# Mutations in a minibinder against a SycD family chaperone

The target was a type III secretion system chaperone of the SycD family, from Gammaproteobacteria.

Target sequence: MKEHEFETLQEYLQQGGSIKMLGDIDQHDLDLLSRYGSQLMNYGDYEGAKRIFYLLMRVDQWNSDYFFALGTCCQQLKQHEEAIFCFSRAGIINIEDPRSPYYAGKSYLEVGNIHYAAKSFQAAIRVCNCHSDNNWDEIAQLAKQALAPLLKEVQDV

Starting binder sequence: MRKRFFVNENEDEKIVLYEARWGNKSLIFVMTEFFKDGELKGFAPIPFADEIDDEELEENFEEITEEEFKKKVEEFTDAYEELQRRKEQ

Folding the sequences together gives this model.
């Protein structure tokens, strides 16, 4: 998809246009949109990036990367309930990726849900422990550090 | 990795559960929709660290296929987005 066609697509969607009316969007187009969305995030335009990743998610609801990116945008925008939804869906799609439950836990902390924050960090640690290599050691350490102060507050809940 | 999928529905809640097991480890993911007077009011999408034994799952939940689970997850997404649109209006 060329940049001009993308700007037209963005305007169409901003006016309430339907994905189903766009016809054939191939994987190359999705990859271009994803790169553009990532560039918007790098510039701090989380609202713009959110719109892009929302479009991508509606085209392919079983791509964990779209949900993870959408969740990240929502989290940066302080839209934590939406971020939790996105990270949870990303985790269901790609259960081997501990980042999803970890970042969901961070959003649960931001809204004051200590119980589910602890459960989310525990899930992240469990996912890390299922890997035989050290690729996720940093996430495991972050989740353990976040979990430790919460354990006394969530006991028996 | 073994994956099992479950549902429990009543007038107040729709619970969809996804259990993944490998070796002696497991994860349970739960998606809950909360209803009042037939209207969706909220949800609780949760990656859990909890364990549920097989007897509890069989007694309290109906096992469904992965295809049925995916369909319910897509319906959950649609319902969630409709709720968000109502809040923005």
């Amino acid at each position: 998809m060329k940049e001009h066609e993308f700007e037209t697509l963005q305007e169409y969607l901003q006016q309430g246009g339907s994905i189903k009316m766009l016809g054939d969007i191939d994987q190359h187009d999705l990859d271009l949109l994803s790169r553009y969305g990532s560039q918007l995030m790098n510039y701090g335009d989380y609202e713009g990036a959110k719109r892009i990743f929302y479009l991508l998610m509606r085209v392919d609801q079983w791509n964990s990367d779209y949900f993870f990116a959408l969740g990240t945008c929502c989290q940066q925008l302080k839209q934590h309930e939406e971020a939790i939804f996105c990270f949870s869906r990303a985790g269901i799609i790609n259960i081997e990726d501990p980042r999803s439950p970890y970042y969901a836990g961070k959003s649960y902390l931001e809204v004051g849900n200590i119980h589910y924050a602890a459960k989310s960090f525990q899930a992240a640690i469990r996912v890390c422990n299922c890997h035989s290599d050290n690729n996720w050691d940093e996430i495991a350490q972050l989740a353990k550090q976040a979990l430790a102060p919460l354990l006394k507050e969530v006991q028996d809940v | 990795m073994r994956k099992r999928f479950f549902v429990n529905e009543n007038e107040d809640e729709k619970i969809v559960l996804y259990e993944a097991r490998w070796g002696n480890k497991s994860l349970i993911f739960v998606m809950t929709e909360f209803f009042k007077d037939g209207e969706l009011k909220g949800f609780a999408p949760i990656p859990f660290a909890d364990e549920i034994d097989d007897e509890e799952l069989e007694e309290n939940f109906e096992e469904i296929t992965e295809e049925e689970f995916k369909k319910k997850v897509e319906e959950f997404t649609d319902a969630y987005e409709e709720l968000q649109r109502r809040k923005e209006q």

Nothing was tested in an assay, and all structures and effects on binding were predicted by a model.

## K70F and V73M

With K70F and V73M, predicted binding deteriorated versus the reference, meaning the best design so far, here the starting sequence. Both positions lie in the binder's second helix and still touched target W62. M73 also kept target R89, adding a backbone hydrogen bond to it. However, binder F76 and T77 lost target F85, and binder M31 lost target I92, suggesting that the bulkier side chains disturbed nearby packing. Neither mutation was kept.

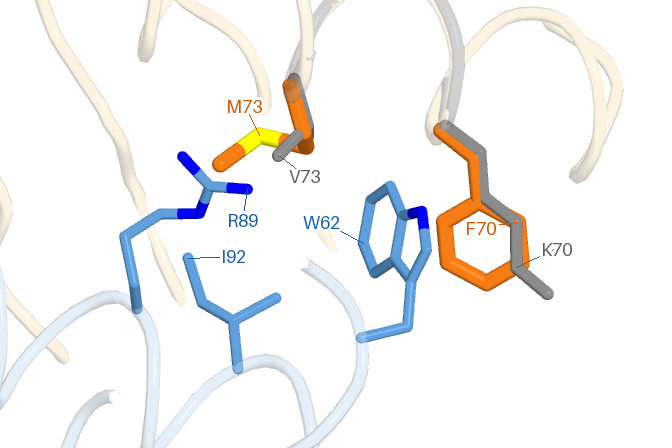
V73M and K70F with target W62, R89 and I92; old side chains are gray, new ones orange and target residues blue. Throughout, dashed lines are the polar contacts of just the one model drawn; the text goes by what most predictions agree on, which may be fewer bonds.

## M31Y and F69L

Once the binder acquired M31Y and F69L, the modelled complex was less stable than the reference. On the third strand, Y31 touched target I92 as methionine had. In the second helix, F69 had also rested against I92, but the smaller leucine made no lasting contact. Reduced cover of this hydrophobic residue may explain the decline, although the mutations were not separated. Both were discarded.

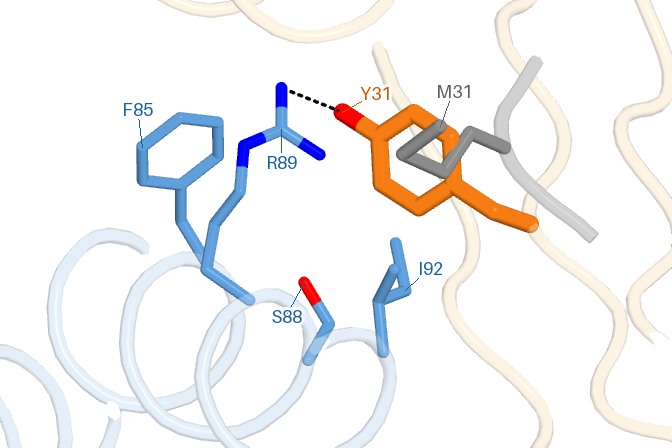
M31Y with target F85, S88, R89 and I92.

## T77M and Y80V

Making T77M and Y80V in the second helix sent predicted binding sharply down. T77 had hydrogen-bonded to target Q61 and R89. Methionine touched target M57, Q61 and F85 but, lacking a hydroxyl, replaced neither bond. V80 retained target F85 while losing the tyrosine's contact with target E82, and the salt bridge from binder K87 to target E81 also disappeared. The helix probably depended on these polar contacts, on the reach of an aromatic ring, or on both. The reference stood.

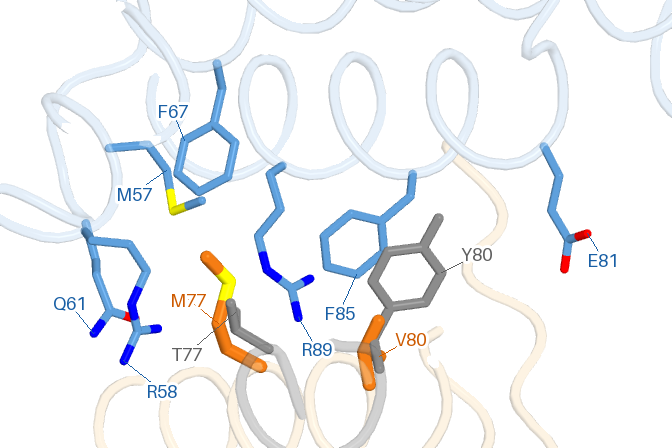
T77M and Y80V with target M57, R58, Q61, F67, E81, F85 and R89.

## E74V and Y80W

The predicted affinity of the E74V/Y80W mutant came out about even with the reference. W80 preserved the tyrosine's contacts with target E82 and F85, consistent with this site accepting a large aromatic ring. V74, in the same helix, gave up the glutamate's hydrogen bond to target W62 and touched target Q14 instead. That bond appeared dispensable in this combination, which was not adopted.

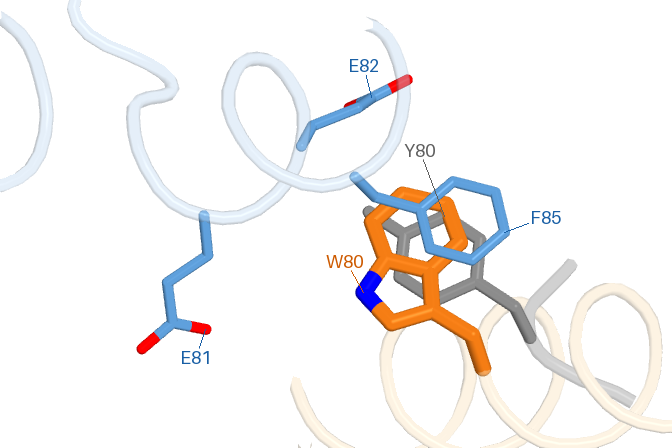
Y80W with target E81, E82 and F85.

## L27A and A49E

The L27A/A49E mutant was predicted to associate about as readily as the reference. Alanine on the third strand only grazed target I95, R126 and V127, against which leucine had rested. Loop residue 49, previously without a persistent contact, now touched target Q122 and made a backbone hydrogen bond to target R126. Either the gain offset the loss or neither mattered much. The reference was unchanged.

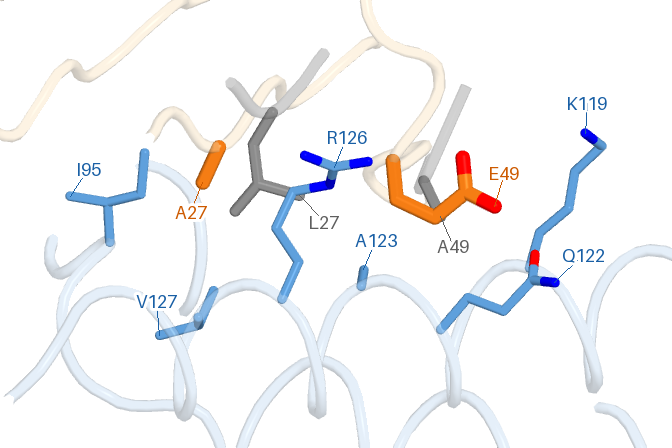
L27A and A49E with target I95, K119, Q122, A123, R126 and V127.

## I46M and F48Y

Carrying I46M and F48Y on its fourth strand, the binder was expected to bind about as well as the reference. The longer M46 kept the contact with target Y116 and also reached target K119. Y48, like phenylalanine, only skimmed target K119 and A123, so its hydroxyl had no evident role. Neither mutation was retained.

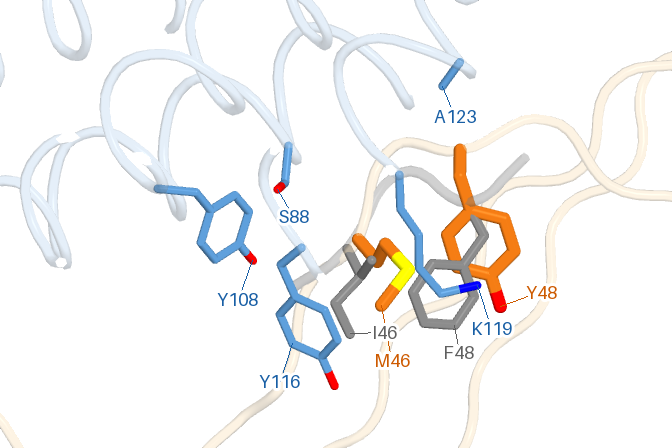
F48Y and I46M with target S88, Y108, Y116, K119 and A123.

## L27P and I46L

With L27P and I46L, predicted binding held roughly steady. P27 kept target I95 but lost target R126 and V127, while binder W22 picked up target V127 and H131. L46 lay against target Y108 as well as Y116. Position 46 thus seemed to accept several aliphatic shapes beside the tyrosine rings, and leucine again seemed replaceable at position 27. The pair was not carried forward.

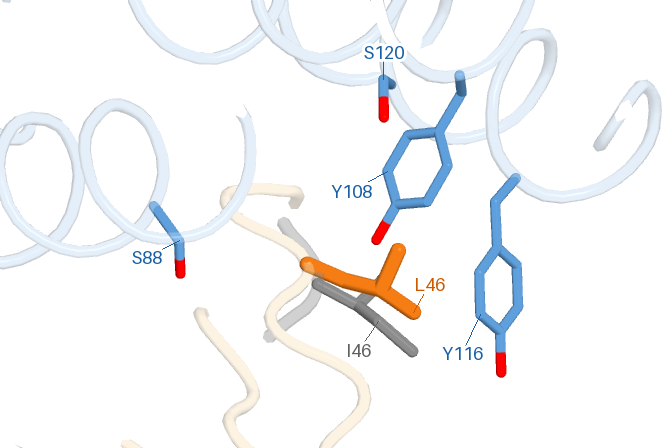
I46L with target S88, Y108, Y116 and S120.

## F29N and P45D

After the binder acquired F29N and P45D, the modelled complex was more stable than the reference. On the fourth strand, P45 had offered a backbone hydrogen bond to target Y108. D45 instead formed a salt bridge with target R89 and a backbone hydrogen bond to target S88. On the third strand, N29 retained target I92 but gave up the phenylalanine's contacts with target G91 and I95.

Placing a carboxylate beside the arginine was a plausible source of the gain, although the smaller residue at position 29 may also have let the sheet settle differently. This mutant became the reference.

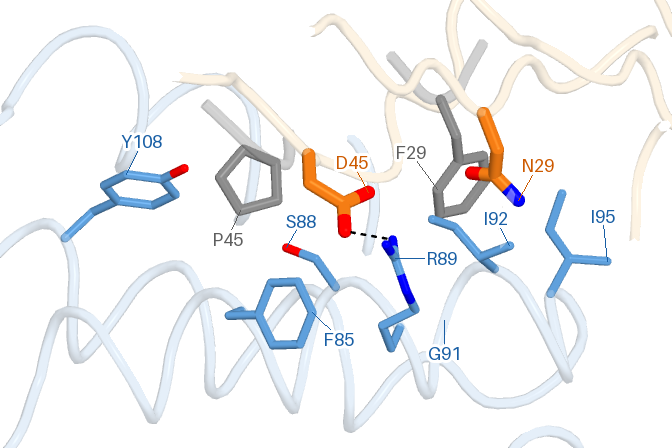
P45D and F29N with target F85, S88, R89, G91, I92, I95 and Y108.

## L27F and K70D

Introducing L27F and K70D lowered predicted binding relative to the new reference. F27 added target R126 and V127 to the leucine's contacts with I95 and C130, and D70 still touched target W62. Meanwhile, binder Y18 lost target I95 and its hydrogen bond to the backbone of target I92, and binder A49 lost its backbone bond to R126. The larger ring may have displaced its neighbors, or aspartate may have suited the tryptophan less than lysine's long chain did. Both were dropped.

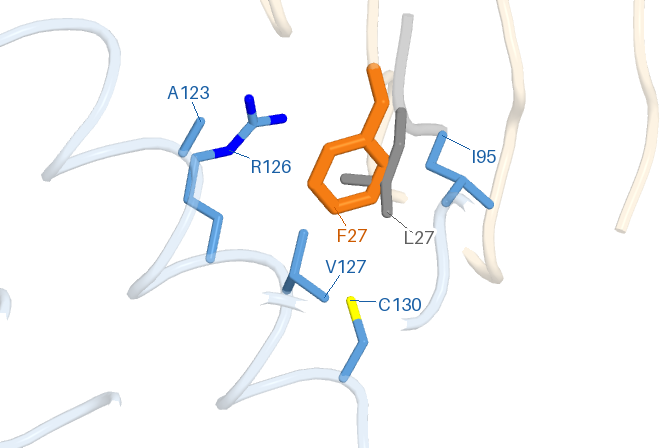
L27F with target I95, A123, R126, V127 and C130.

## M1F and A49E

The computed affinity of the M1F/A49E mutant came out behind the reference. At the N terminus, F1 touched target I95 and E96 as methionine had. In this reference, A49 lay against target A123 and R126, with a backbone hydrogen bond to the latter. Glutamate lost these contacts and only brushed target K119. Since A49E had been tolerated alongside L27A, any cost probably depended on how the loop was already seated. The reference was retained.

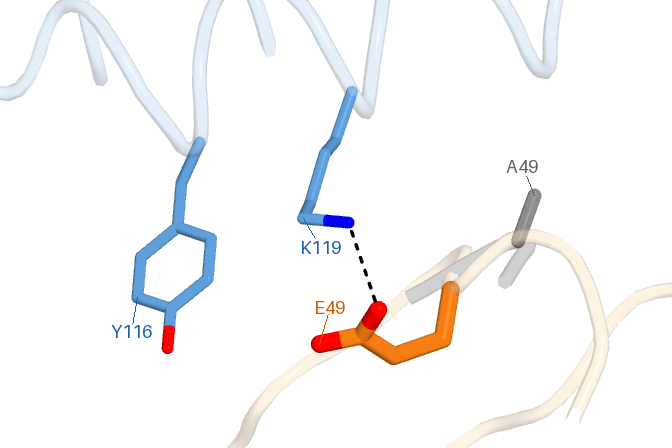
A49E with target Y116 and K119, the old binder superimposed on the new pose.

## K70W and F76Y

The K70W/F76Y mutant was predicted to associate less readily than the reference. Both helix positions gained contacts: W70 reached target I92 in addition to W62, and Y76 met target F85. Elsewhere, binder W22 lost target E96 and H131, and binder L27 lost target C130. The local contacts did not explain the decline. Every replacement of K70 had appeared in a mutant predicted to be weaker, though always with a second mutation. This pair was also set aside.

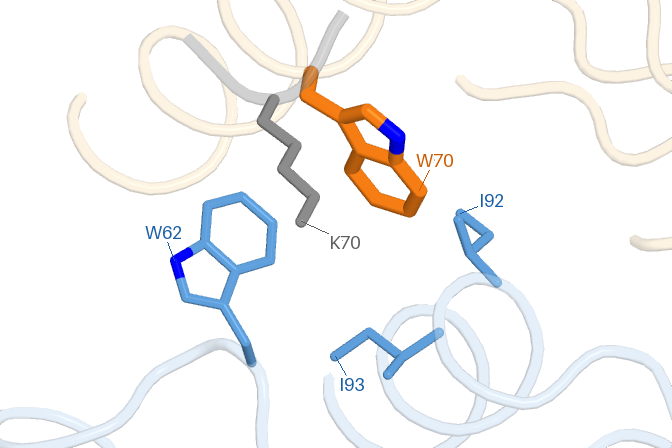
K70W with target W62, I92 and I93.

## M31D and E74H

With M31D and E74H, the binder was expected to bind less avidly than the reference. D31 exchanged methionine's contact with target I92 for a salt bridge to target R89. H74 left target W62, touched target L13 and Q14, and hydrogen-bonded to Q61 and the L13 backbone. As R89 already had a partner in binder D45, another carboxylate may not have repaid the lost hydrophobic contact. Neither mutation was kept.

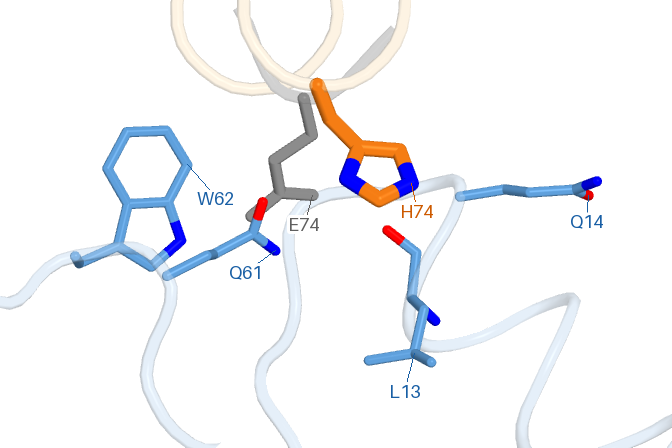
E74H with target L13, Q14, Q61 and W62.

## L27V and E51D

With L27V and E51D, predicted binding improved over the reference. In the loop after the fourth strand, E51 had been only marginally in contact with target R126, whereas the shorter D51 formed a salt bridge with it. V27 traded target I95 and C130 for R126. Binder K25 also came against this arginine, and the backbones of binder S26 and D50 hydrogen-bonded to it. The gain probably arose from this fuller enclosure of R126, though it could not be assigned to either mutation alone. The mutant became the reference.

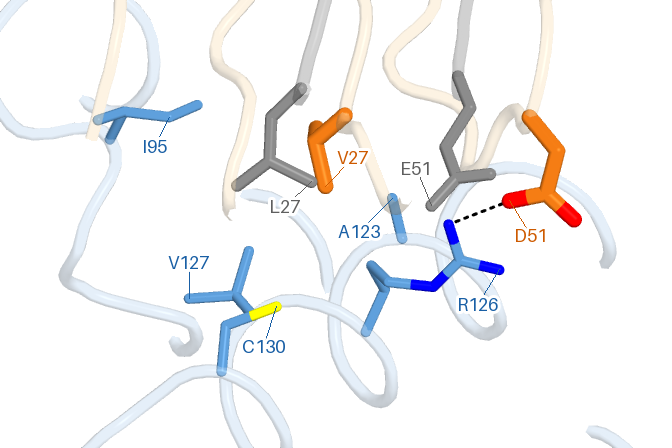
L27V and E51D with target I95, A123, R126, V127 and C130.

## A44E and F48I

When the binder acquired A44E and F48I on its fourth strand, the modelled complex was more stable than the reference. A44 had scarcely reached target Y116, while glutamate lay against it and formed a hydrogen bond. I48 lost the phenylalanine's contact with target K119 and only grazed target A123. Nearby, binder I46 gained target Y108 and binder A49 gained target Q122. The new bond, closer seating of the strand, or both may have contributed. Both mutations were carried forward.

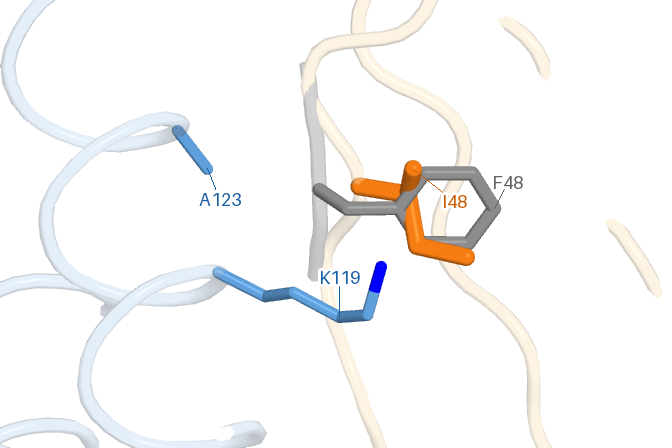
F48I with target K119 and A123.

## Y18F and D78M

Making Y18F and D78M left predicted binding about where it was. On the second strand, F18 kept target I92 and I95, suggesting that the hydroxyl was unnecessary. In the second helix, M78 lost the aspartate's hydrogen bond to target Q61 and found no regular partner, apparently at little cost. The reference stayed in place.

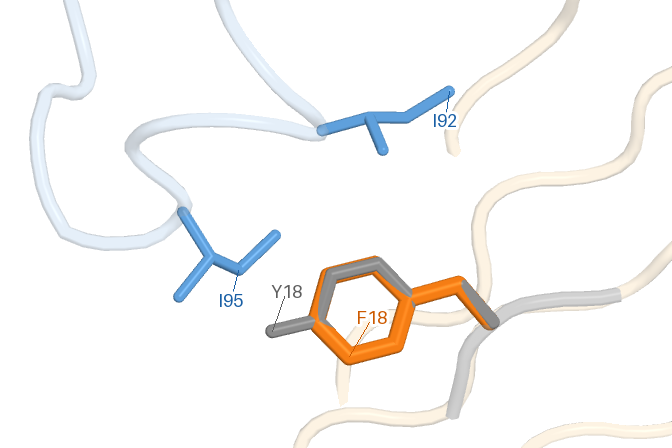
Y18F with target I92 and I95.

## Y18Q and K25E

The predicted affinity of the Y18Q/K25E mutant came out roughly level with the reference. Q18 lost target I95 but still touched target I92 and hydrogen-bonded to its backbone. On the third strand, E25 replaced the lysine's like-charge approach to target R126 with a salt bridge and kept target C130. The better charge match may have been offset by the loss at I95, or may have added little because binder D51 already paired with R126. The mutations were not adopted.

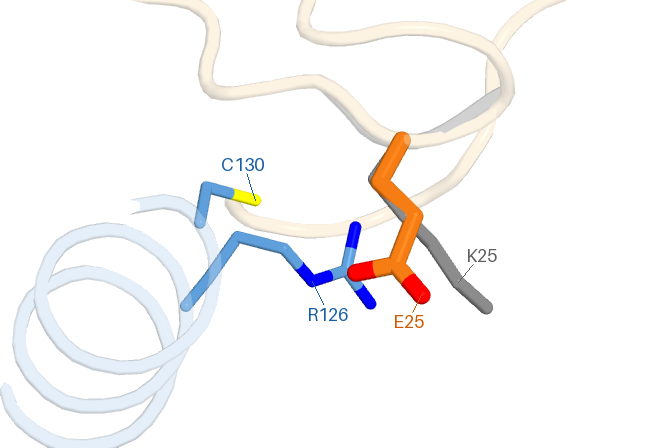
K25E with target R126 and C130.

## Final design and target preferences

The best design carried L27V, F29N, A44E, P45D, F48I and E51D. It was predicted to bind far better than the starting design, with a confidently modelled interface.

Final binder sequence: MRKRFFVNENEDEKIVLYEARWGNKSVINVMTEFFKDGELKGFEDIPIADDIDDEELEENFEEITEEEFKKKVEEFTDAYEELQRRKEQ

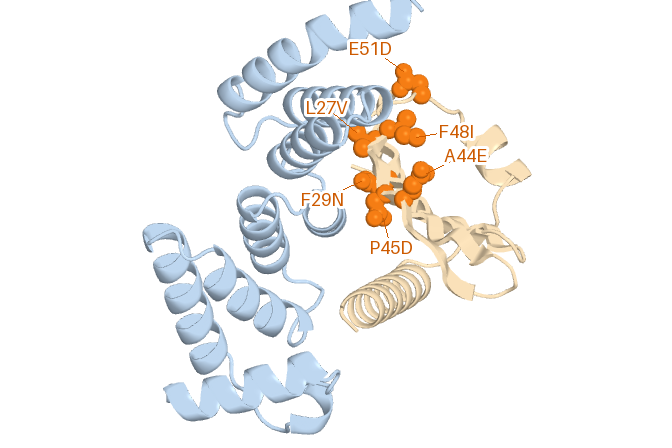
The whole final complex, with the target pale blue, the binder pale orange and side chains that differ from the start as orange spheres.

The predictions favored acidic binder residues placed against particular target side chains: D45 at R89, D51 at R126 and E44 at Y116. Each arrived together with a smaller side chain on the binder's sheet, at position 29, 27 or 48, so the benefits belonged to the pairs.

They also favored keeping hydrophobic cover of target I92 by binder M31 and F69, an aliphatic residue at binder position 46 beside target Y108 and Y116, and alanine at position 49. Along the binder's second helix, the preferred arrangement had K70 and V73 against target W62, T77 hydrogen-bonding to target R89, and an aromatic residue at position 80 against target F85. Binder positions 18, 25 and 78 appeared more permissive.

The clearest change to avoid was replacing T77 and Y80 together with aliphatic residues. The predictions also disfavored mutants with bulky rings at binder positions 27 or 70, and extra acids brought no evident benefit where the target's arginines were already paired.